Designing a nanobody against a bacterial ABM domain protein

Our target is a bacterial protein containing an ABM domain. The site spans helices and strands, with aromatic and aliphatic side chains alongside acidic and other polar ones.

The target sequence: MSKVLFTIQYEIKPANRNDYLNVIKELKNLLSLDGIESYNVFEVKGKENHFYEVYKFASEEAYEAFDDDQNERINILINKLNDMTLGTKYTTLYELQIP

The starting nanobody: EVKLVESGGGLVQPGGSLRLSCAASGFDIRDNVMAWYRQTPGKQRDLVADIFMKNFTNYGDSVKGRFTISRDNTKNTVYLQMNSLKPEDTAVYYCTARDPNPLLSGEADRSWGQGTQVTVSS

A model of the two together, with the target as the first chain:
């Protein structure tokens, strides 16, 4: 099965940094419990307050299941992120099967 | 065949509300960044809102806090709830769809509906 990476990249205002990190911390904890293969947040080297969220799914089915999931607390946290983020871009990548 | 059909536009007084709908066929809205753009005569199309994957959303500055994008995956339909409407919101509103991977899809690959007119005037 091909793994799926879902990435979200954006900037936040410096004033929101502490609130942002608190939201990400709680989200990471909840996502670990929901069986996503990994969730990690990276800050762009040399560009403070520019981030990549990286979701790794074991399969396309897992990716679609997360898309359809209606977890209320996760949705609240995502809404908080939506309020803090600027210039958001989404990317979905599928693992190549390299012999 | 990809098809996007907008509805729900109309004439409304300042401070009023409208809900736009975009019925999609020929593809699954879950697999696309779904968005609303708007255009006034003589201007470029502006992003109003987009949604992808659960409830990840992005809004234009002038509509943030007043407009809400949402989707119903079972009806393959995207909505735009517009509250506290202003005369400046008068435009043709277009539903769009694009591949979330910018390396596989450029702006030329964005699909567009026919548009629905929203007019805000007293």
């Amino acid at each position: 099965m091909s793994k799926v990476l879902f990435t979200i990249q954006y900037e936040i205002k410096p004033a929101n940094r502490n609130d942002y990190l608190n939201v990400i911390k709680e989200l990471k904890n909840l996502l670990s419990l929901d069986g996503i293969e990994s969730y990690n947040v990276f800050e762009v080297k040399g560009k403070e307050n520019h981030f990549y969220e990286v979701y790794k799914f074991a399969s396309e089915e897992a990716y679609e299941a997360f898309d359809d999931d209606q977890n209320e607390r996760i949705n609240i946290l995502i809404n908080k992120l939506n309020d803090m983020t600027l210039g958001t871009k989404y990317t979905t990548l599928y693992e190549l099967q390299i012999p | 065949e990809v098809k996007l059909v907008e509805s729900g536009g109309g004439l409304v007084q300042p401070g009023g509300s409208l809900r736009l709908s975009c019925a999609a066929s020929g593809f699954d809205i879950r697999d696309n960044v779904m968005a609303w753009y708007r255009q006034t005569p003589g201007k470029q199309r502006d992003l109003v809102a987009d949604i992808f994957m659960k409830n990840f959303t992005n809004y234009g500055d002038s509509v943030k806090g007043r407009f809400t994008i949402s989707r119903d995956n079972t009806k393959n339909t995207v909505y735009l709830q517009m509250n506290s409407l202003k005369p400046e919101d008068t435009a043709v509103y277009y539903c769009t769809a694009r591949d979330p991977n910018p390396l596989l899809s450029g702006e030329a690959d964005r699909s567009w509906g026919q548009g629905t007119q929203v007019t805000v005037s007293s």

All structures and binding outcomes here are computed, not measured. Numbering runs sequentially along each chain, with no antibody scheme. Each trial makes one swap in the reference, the best binder so far.

Q: Does N55->G, in CDR2, leave less affinity than the reference has?

A: Yes, far less is predicted. The asparagine rests against target N75 and I78 and hydrogen-bonds to target N75, N79 and N82. Glycine yields no reliable pose, so we can only infer that it loosens the loop.

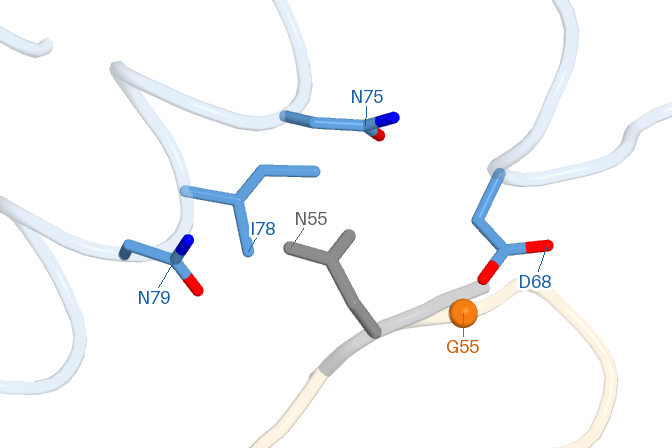
N55->G near target N75, I78 and N79, with the old side chain gray, the new orange and target residues blue. These views use one predicted model apiece and draw its polar contacts as dashes; a bond that most other predictions lack is treated as absent in the text.

Q: Does F56->R, in CDR2, improve complementarity?

A: Yes, predicted binding improves. Phenylalanine lies against target F6, I8, Y55, I78 and Y90. Arginine still meets target I8 and Y90, and adds contact with L81, a backbone hydrogen bond to Y90 and a salt bridge to E53. Its long stem seems to suit the greasy surface while its tip reaches the acid. This becomes the reference.

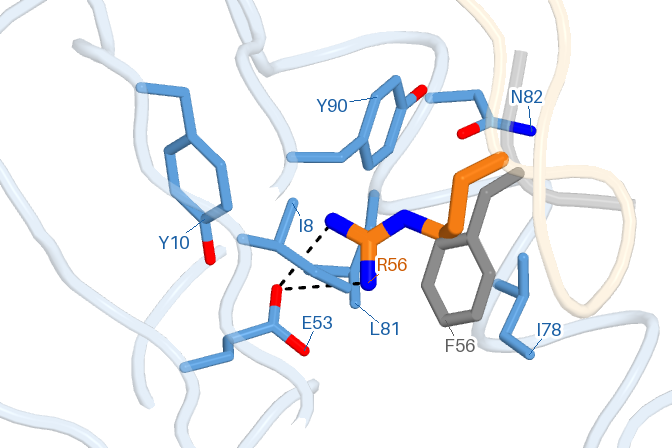
F56->R among target I8, E53, L81 and Y90.

Q: Would T57->I, in CDR2, hurt how the binder sticks?

A: No, likely no real effect. Isoleucine keeps the backbone hydrogen bond to target N82 and replaces the hydroxyl's bond with packing, apparently an even trade. The reference stays.

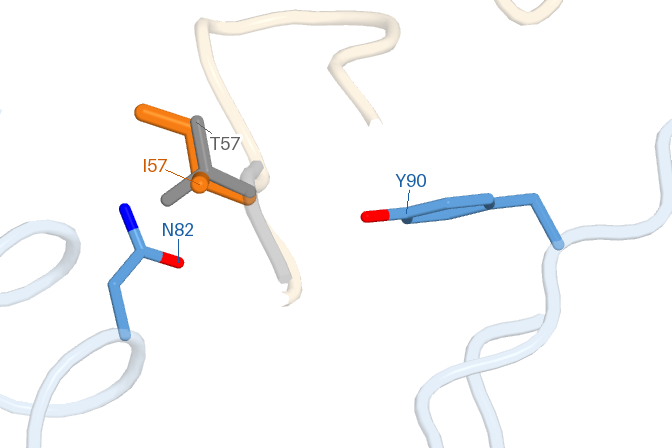
T57->I beside target N82 and Y90.

Q: Does the CDR3 variant P100->T retain less affinity?

A: No, about the same is predicted. Proline only grazes the target strand, whereas threonine presses on its Y90 and T91 and hydrogen-bonds to T92. Binder K54 meanwhile loses its bonds to the target D69 and N75 side chains, perhaps offsetting the gain. We keep proline.

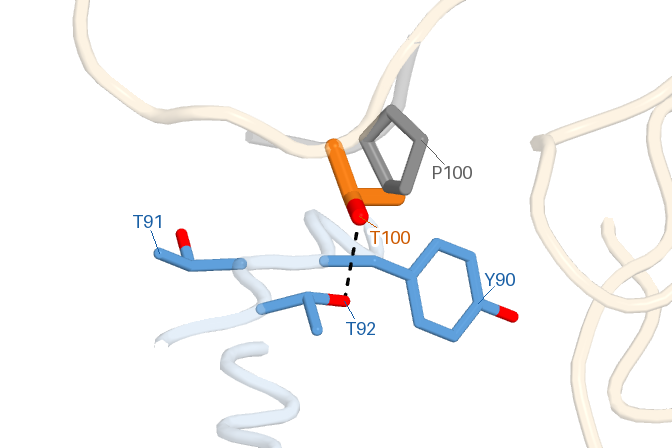
P100->T along target Y90, T91 and T92.

Q: Does F52->W, in CDR2, make a better fit?

A: No, modelled binding worsens. Both rings contact target F6 and Y90, but with tryptophan, binder V33 loses its contact with that tyrosine. The larger ring may displace its neighbours.

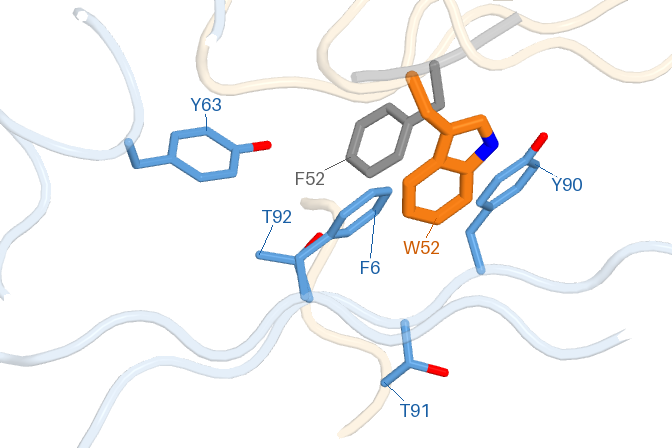
F52->W near target F6, Y63 and Y90.

Q: Would R30->K, in CDR1, hurt binding?

A: Yes, it is predicted to hurt badly. Arginine forms salt bridges with target D67 and D68 and hydrogen-bonds to the backbone of target E64. Lysine only pairs with that glutamate. Since the charge is unchanged, arginine's broad, branched head probably makes the difference.

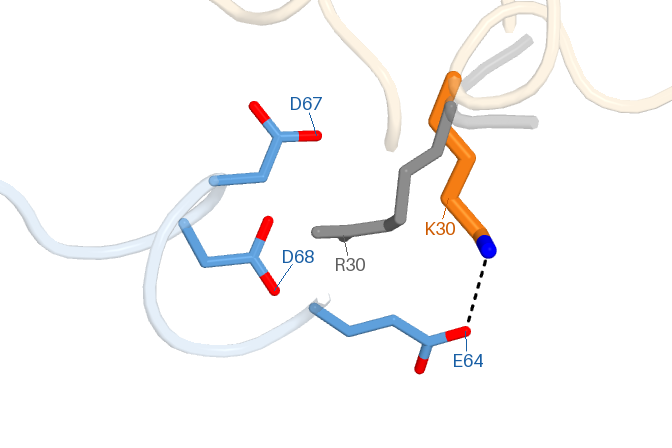
R30->K with target E64, D67 and D68.

Q: Does D50->V, in CDR2, cost affinity?

A: Yes, the predicted loss is large. Aspartate merely brushes target Y90, yet the valine variant cannot be placed with confidence. So light a contact does not explain the result.

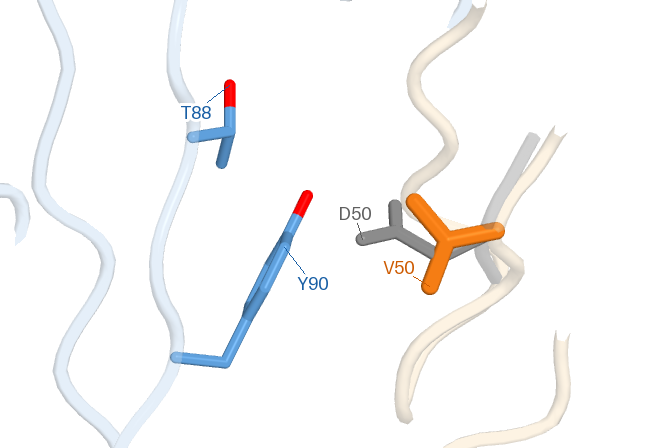
D50->V near target T88 and Y90.

Q: Does P102->A, in CDR3, improve the interface?

A: Yes, computed binding improves. Proline touches target T91, while alanine has no lasting partner, so contacts offer no explanation. Removing the rigid ring may let the loop settle more comfortably. We carry this swap forward.

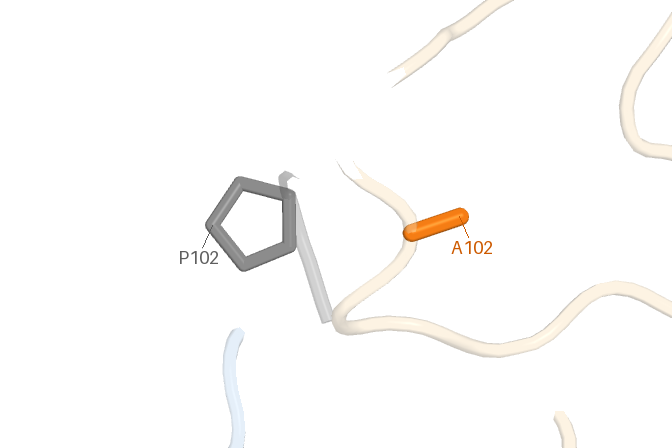
P102->A, with the old binder overlaid on the new pose and no target residue close enough to draw.

Q: Would N55->G hurt in this updated reference?

A: Yes, severely, by prediction. Both residues make a backbone hydrogen bond to target N82. With glycine, however, binder R30 loses its salt bridge to target D68, and binder M53 and K54 each lose a contact with target D67, despite new bonds elsewhere. Again, extra flexibility may unsettle CDR2.

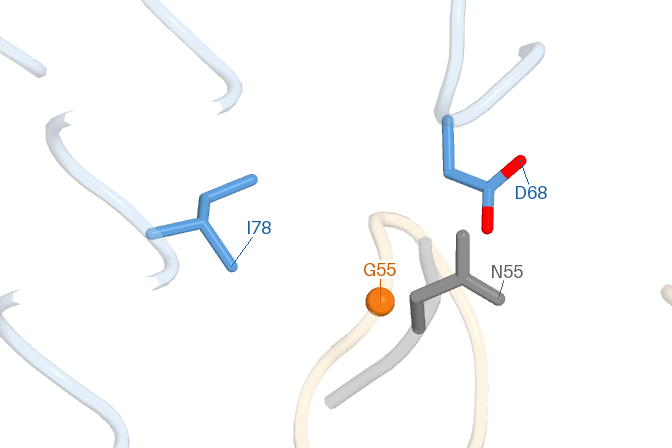
N55->G near target D68 and I78.

Q: Does the CDR2 variant K54->H hold the target less tightly?

A: Yes, it is expected to hold far less tightly. Lysine stretches along target F66, D67 and I78, and bonds to target D69 and N75. Histidine reaches only F66 and D67 of these. Shorter and mostly uncharged, it seems ill suited to this acidic stretch.

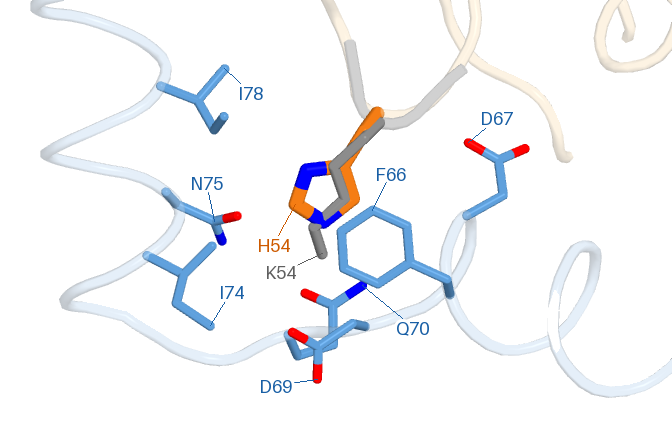
K54->H among target F66, D67, D69, N75 and I78.

Q: Does D50->L improve complementarity?

A: No, predicted binding worsens sharply. In this reference, aspartate hydrogen-bonds to target Y90, while leucine gives no dependable pose. Together with valine, this suggests that greasy side chains are unwelcome here, possibly for reasons within the nanobody itself.

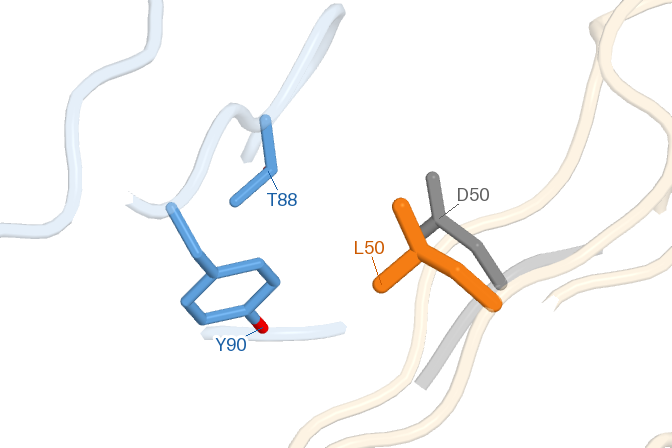
D50->L near target T88 and Y90.

Q: Would D28->N, in CDR1, weaken the binder's grip?

A: No, it is actually predicted to help. Neither residue steadily touches the target. Nearby, though, binder R30 gains bonds to target D67 and the E64 backbone, binder N73 bonds to target D67, and binder D31 no longer sits close to the like-charged target E64. Shedding a negative charge near an acidic surface plausibly helps, even though binder D50 loses its bond to target Y90 and binder K54 its salt bridge to target D69. This is the new reference.

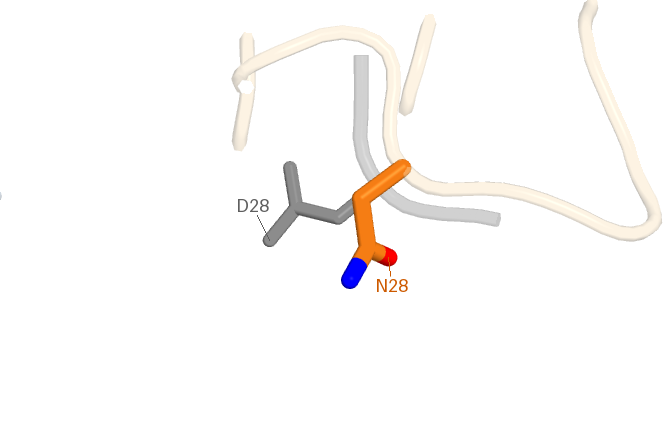
D28->N, with no target residue near enough to show.

Q: Does R56->F, restoring the original residue, leave less affinity?

A: Yes, less is predicted. Both side chains lie against target I8, I78 and Y90, but phenylalanine cannot form the salt bridge to target E53. With the packing so similar, that charge pair is the likely source of arginine's advantage.

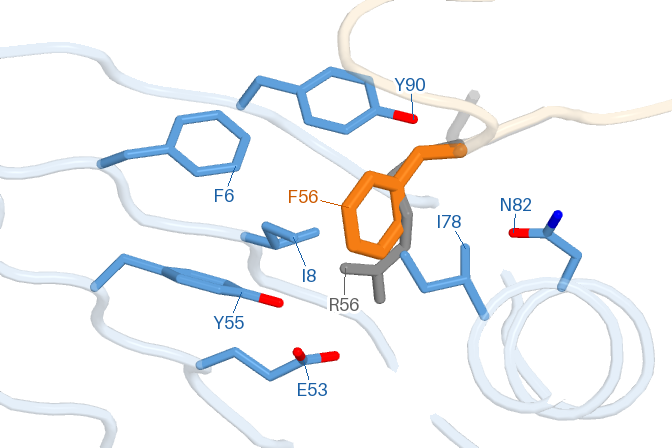
R56->F among target I8, E53, I78 and Y90.

Q: Does M53->R, in CDR2, match the target better?

A: No, modelled binding is far worse. Methionine nestles among target F6, F57, Y63 and F66. Arginine finds a salt bridge to target E64 but abandons the phenylalanines. A charge pair apparently cannot pay for vacating this aromatic pocket.

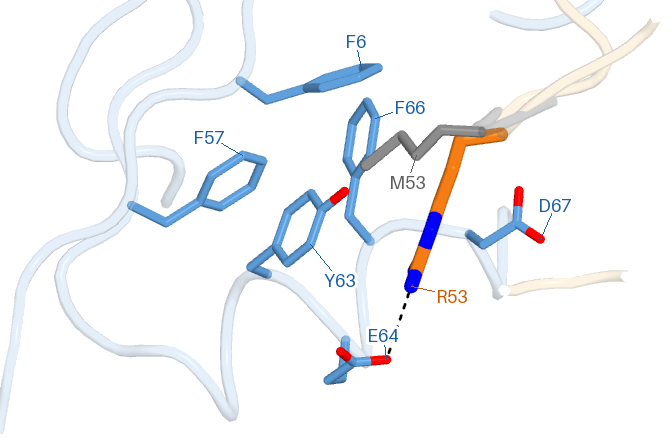
M53->R with target F6, F57, Y63, E64 and F66.

Q: Would A102->S, in CDR3, hurt binding?

A: No, little effect is expected. Alanine just skims target Y90 and serine makes no stable contact, so the hydroxyl seems to have nothing to do. Alanine stays.

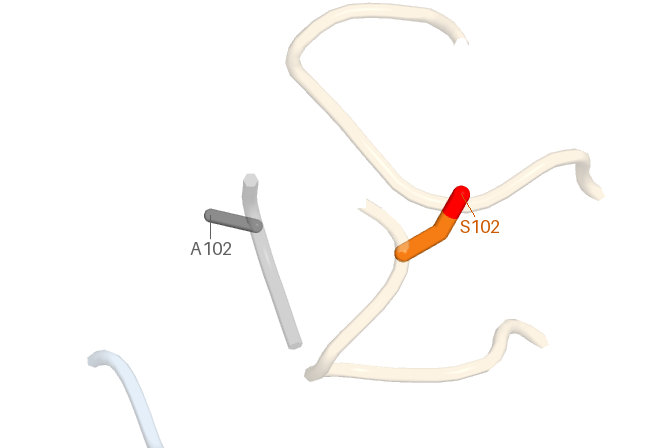
A102->S, with the old binder overlaid on the new pose and no target residue within drawing range.

Q: Does the T57->S variant retain less affinity?

A: No, computed affinity is about the same. Serine loses the side-chain hydrogen bond to target N82 but keeps the backbone one. As with isoleucine, the backbone appears to matter more. The reference keeps threonine.

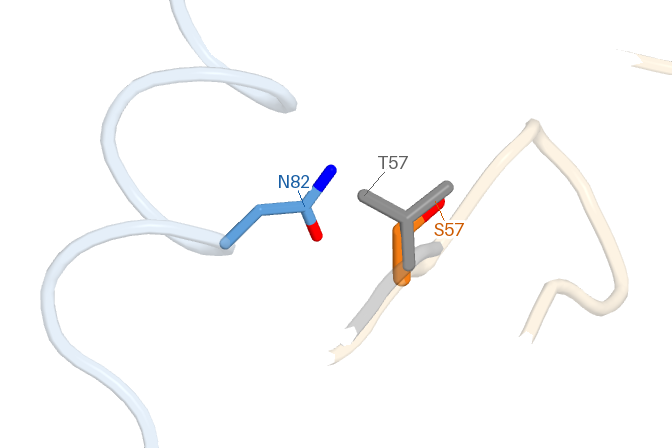
T57->S beside target N82.

Q: Does P100->L, in CDR3, improve the fit?

A: No, predicted binding falls steeply. Proline now rests on target Y90, whereas leucine meets target T92. Binder N101 loses its bond to that threonine's backbone, and binder R30 loses bonds to target E64 and D67. Since threonine is tolerated here in an earlier reference, leucine's bulk may be what shifts the interface.

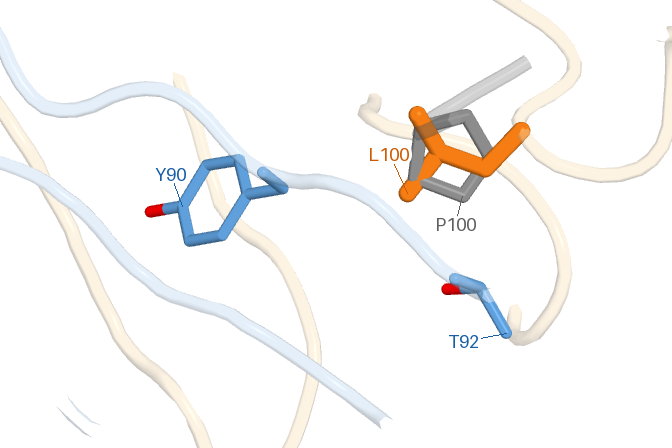
P100->L near target Y90 and T92, with the old binder overlaid on the new pose.

The best design overall carries D28->N, F56->R and P102->A, and is predicted to bind far better than the start.

Its sequence: EVKLVESGGGLVQPGGSLRLSCAASGFNIRDNVMAWYRQTPGKQRDLVADIFMKNRTNYGDSVKGRFTISRDNTKNTVYLQMNSLKPEDTAVYYCTARDPNALLSGEADRSWGQGTQVTVSS

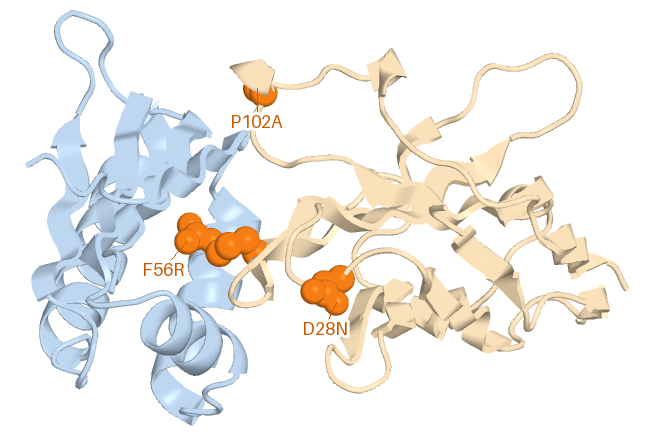
The final complex, with the target pale blue, the binder pale orange and side chains that differ from the start as orange spheres.

So what does this target want? The predictions favor an interface centred on the binder's CDR2: phenylalanine at 52 against target F6 and Y90, methionine at 53 in the aromatic pocket, a long lysine at 54 along target F66 to D69, asparagine at 55, and arginine at 56 to combine packing with a salt bridge to target E53. In CDR1, they favor arginine at 30 facing target D67 and D68, with neutral asparagine at 28. Binder position 57 tolerates different side chains, while CDR3 does best with a compact residue at 100 and alanine or serine at 102.

In the binder, the predictions argue against greasy replacements for D50, tryptophan at 52, arginine at 53, histidine at 54, glycine at 55 and leucine at 100. They also warn against lysine at 30, where matching the charge appears insufficient without the shape.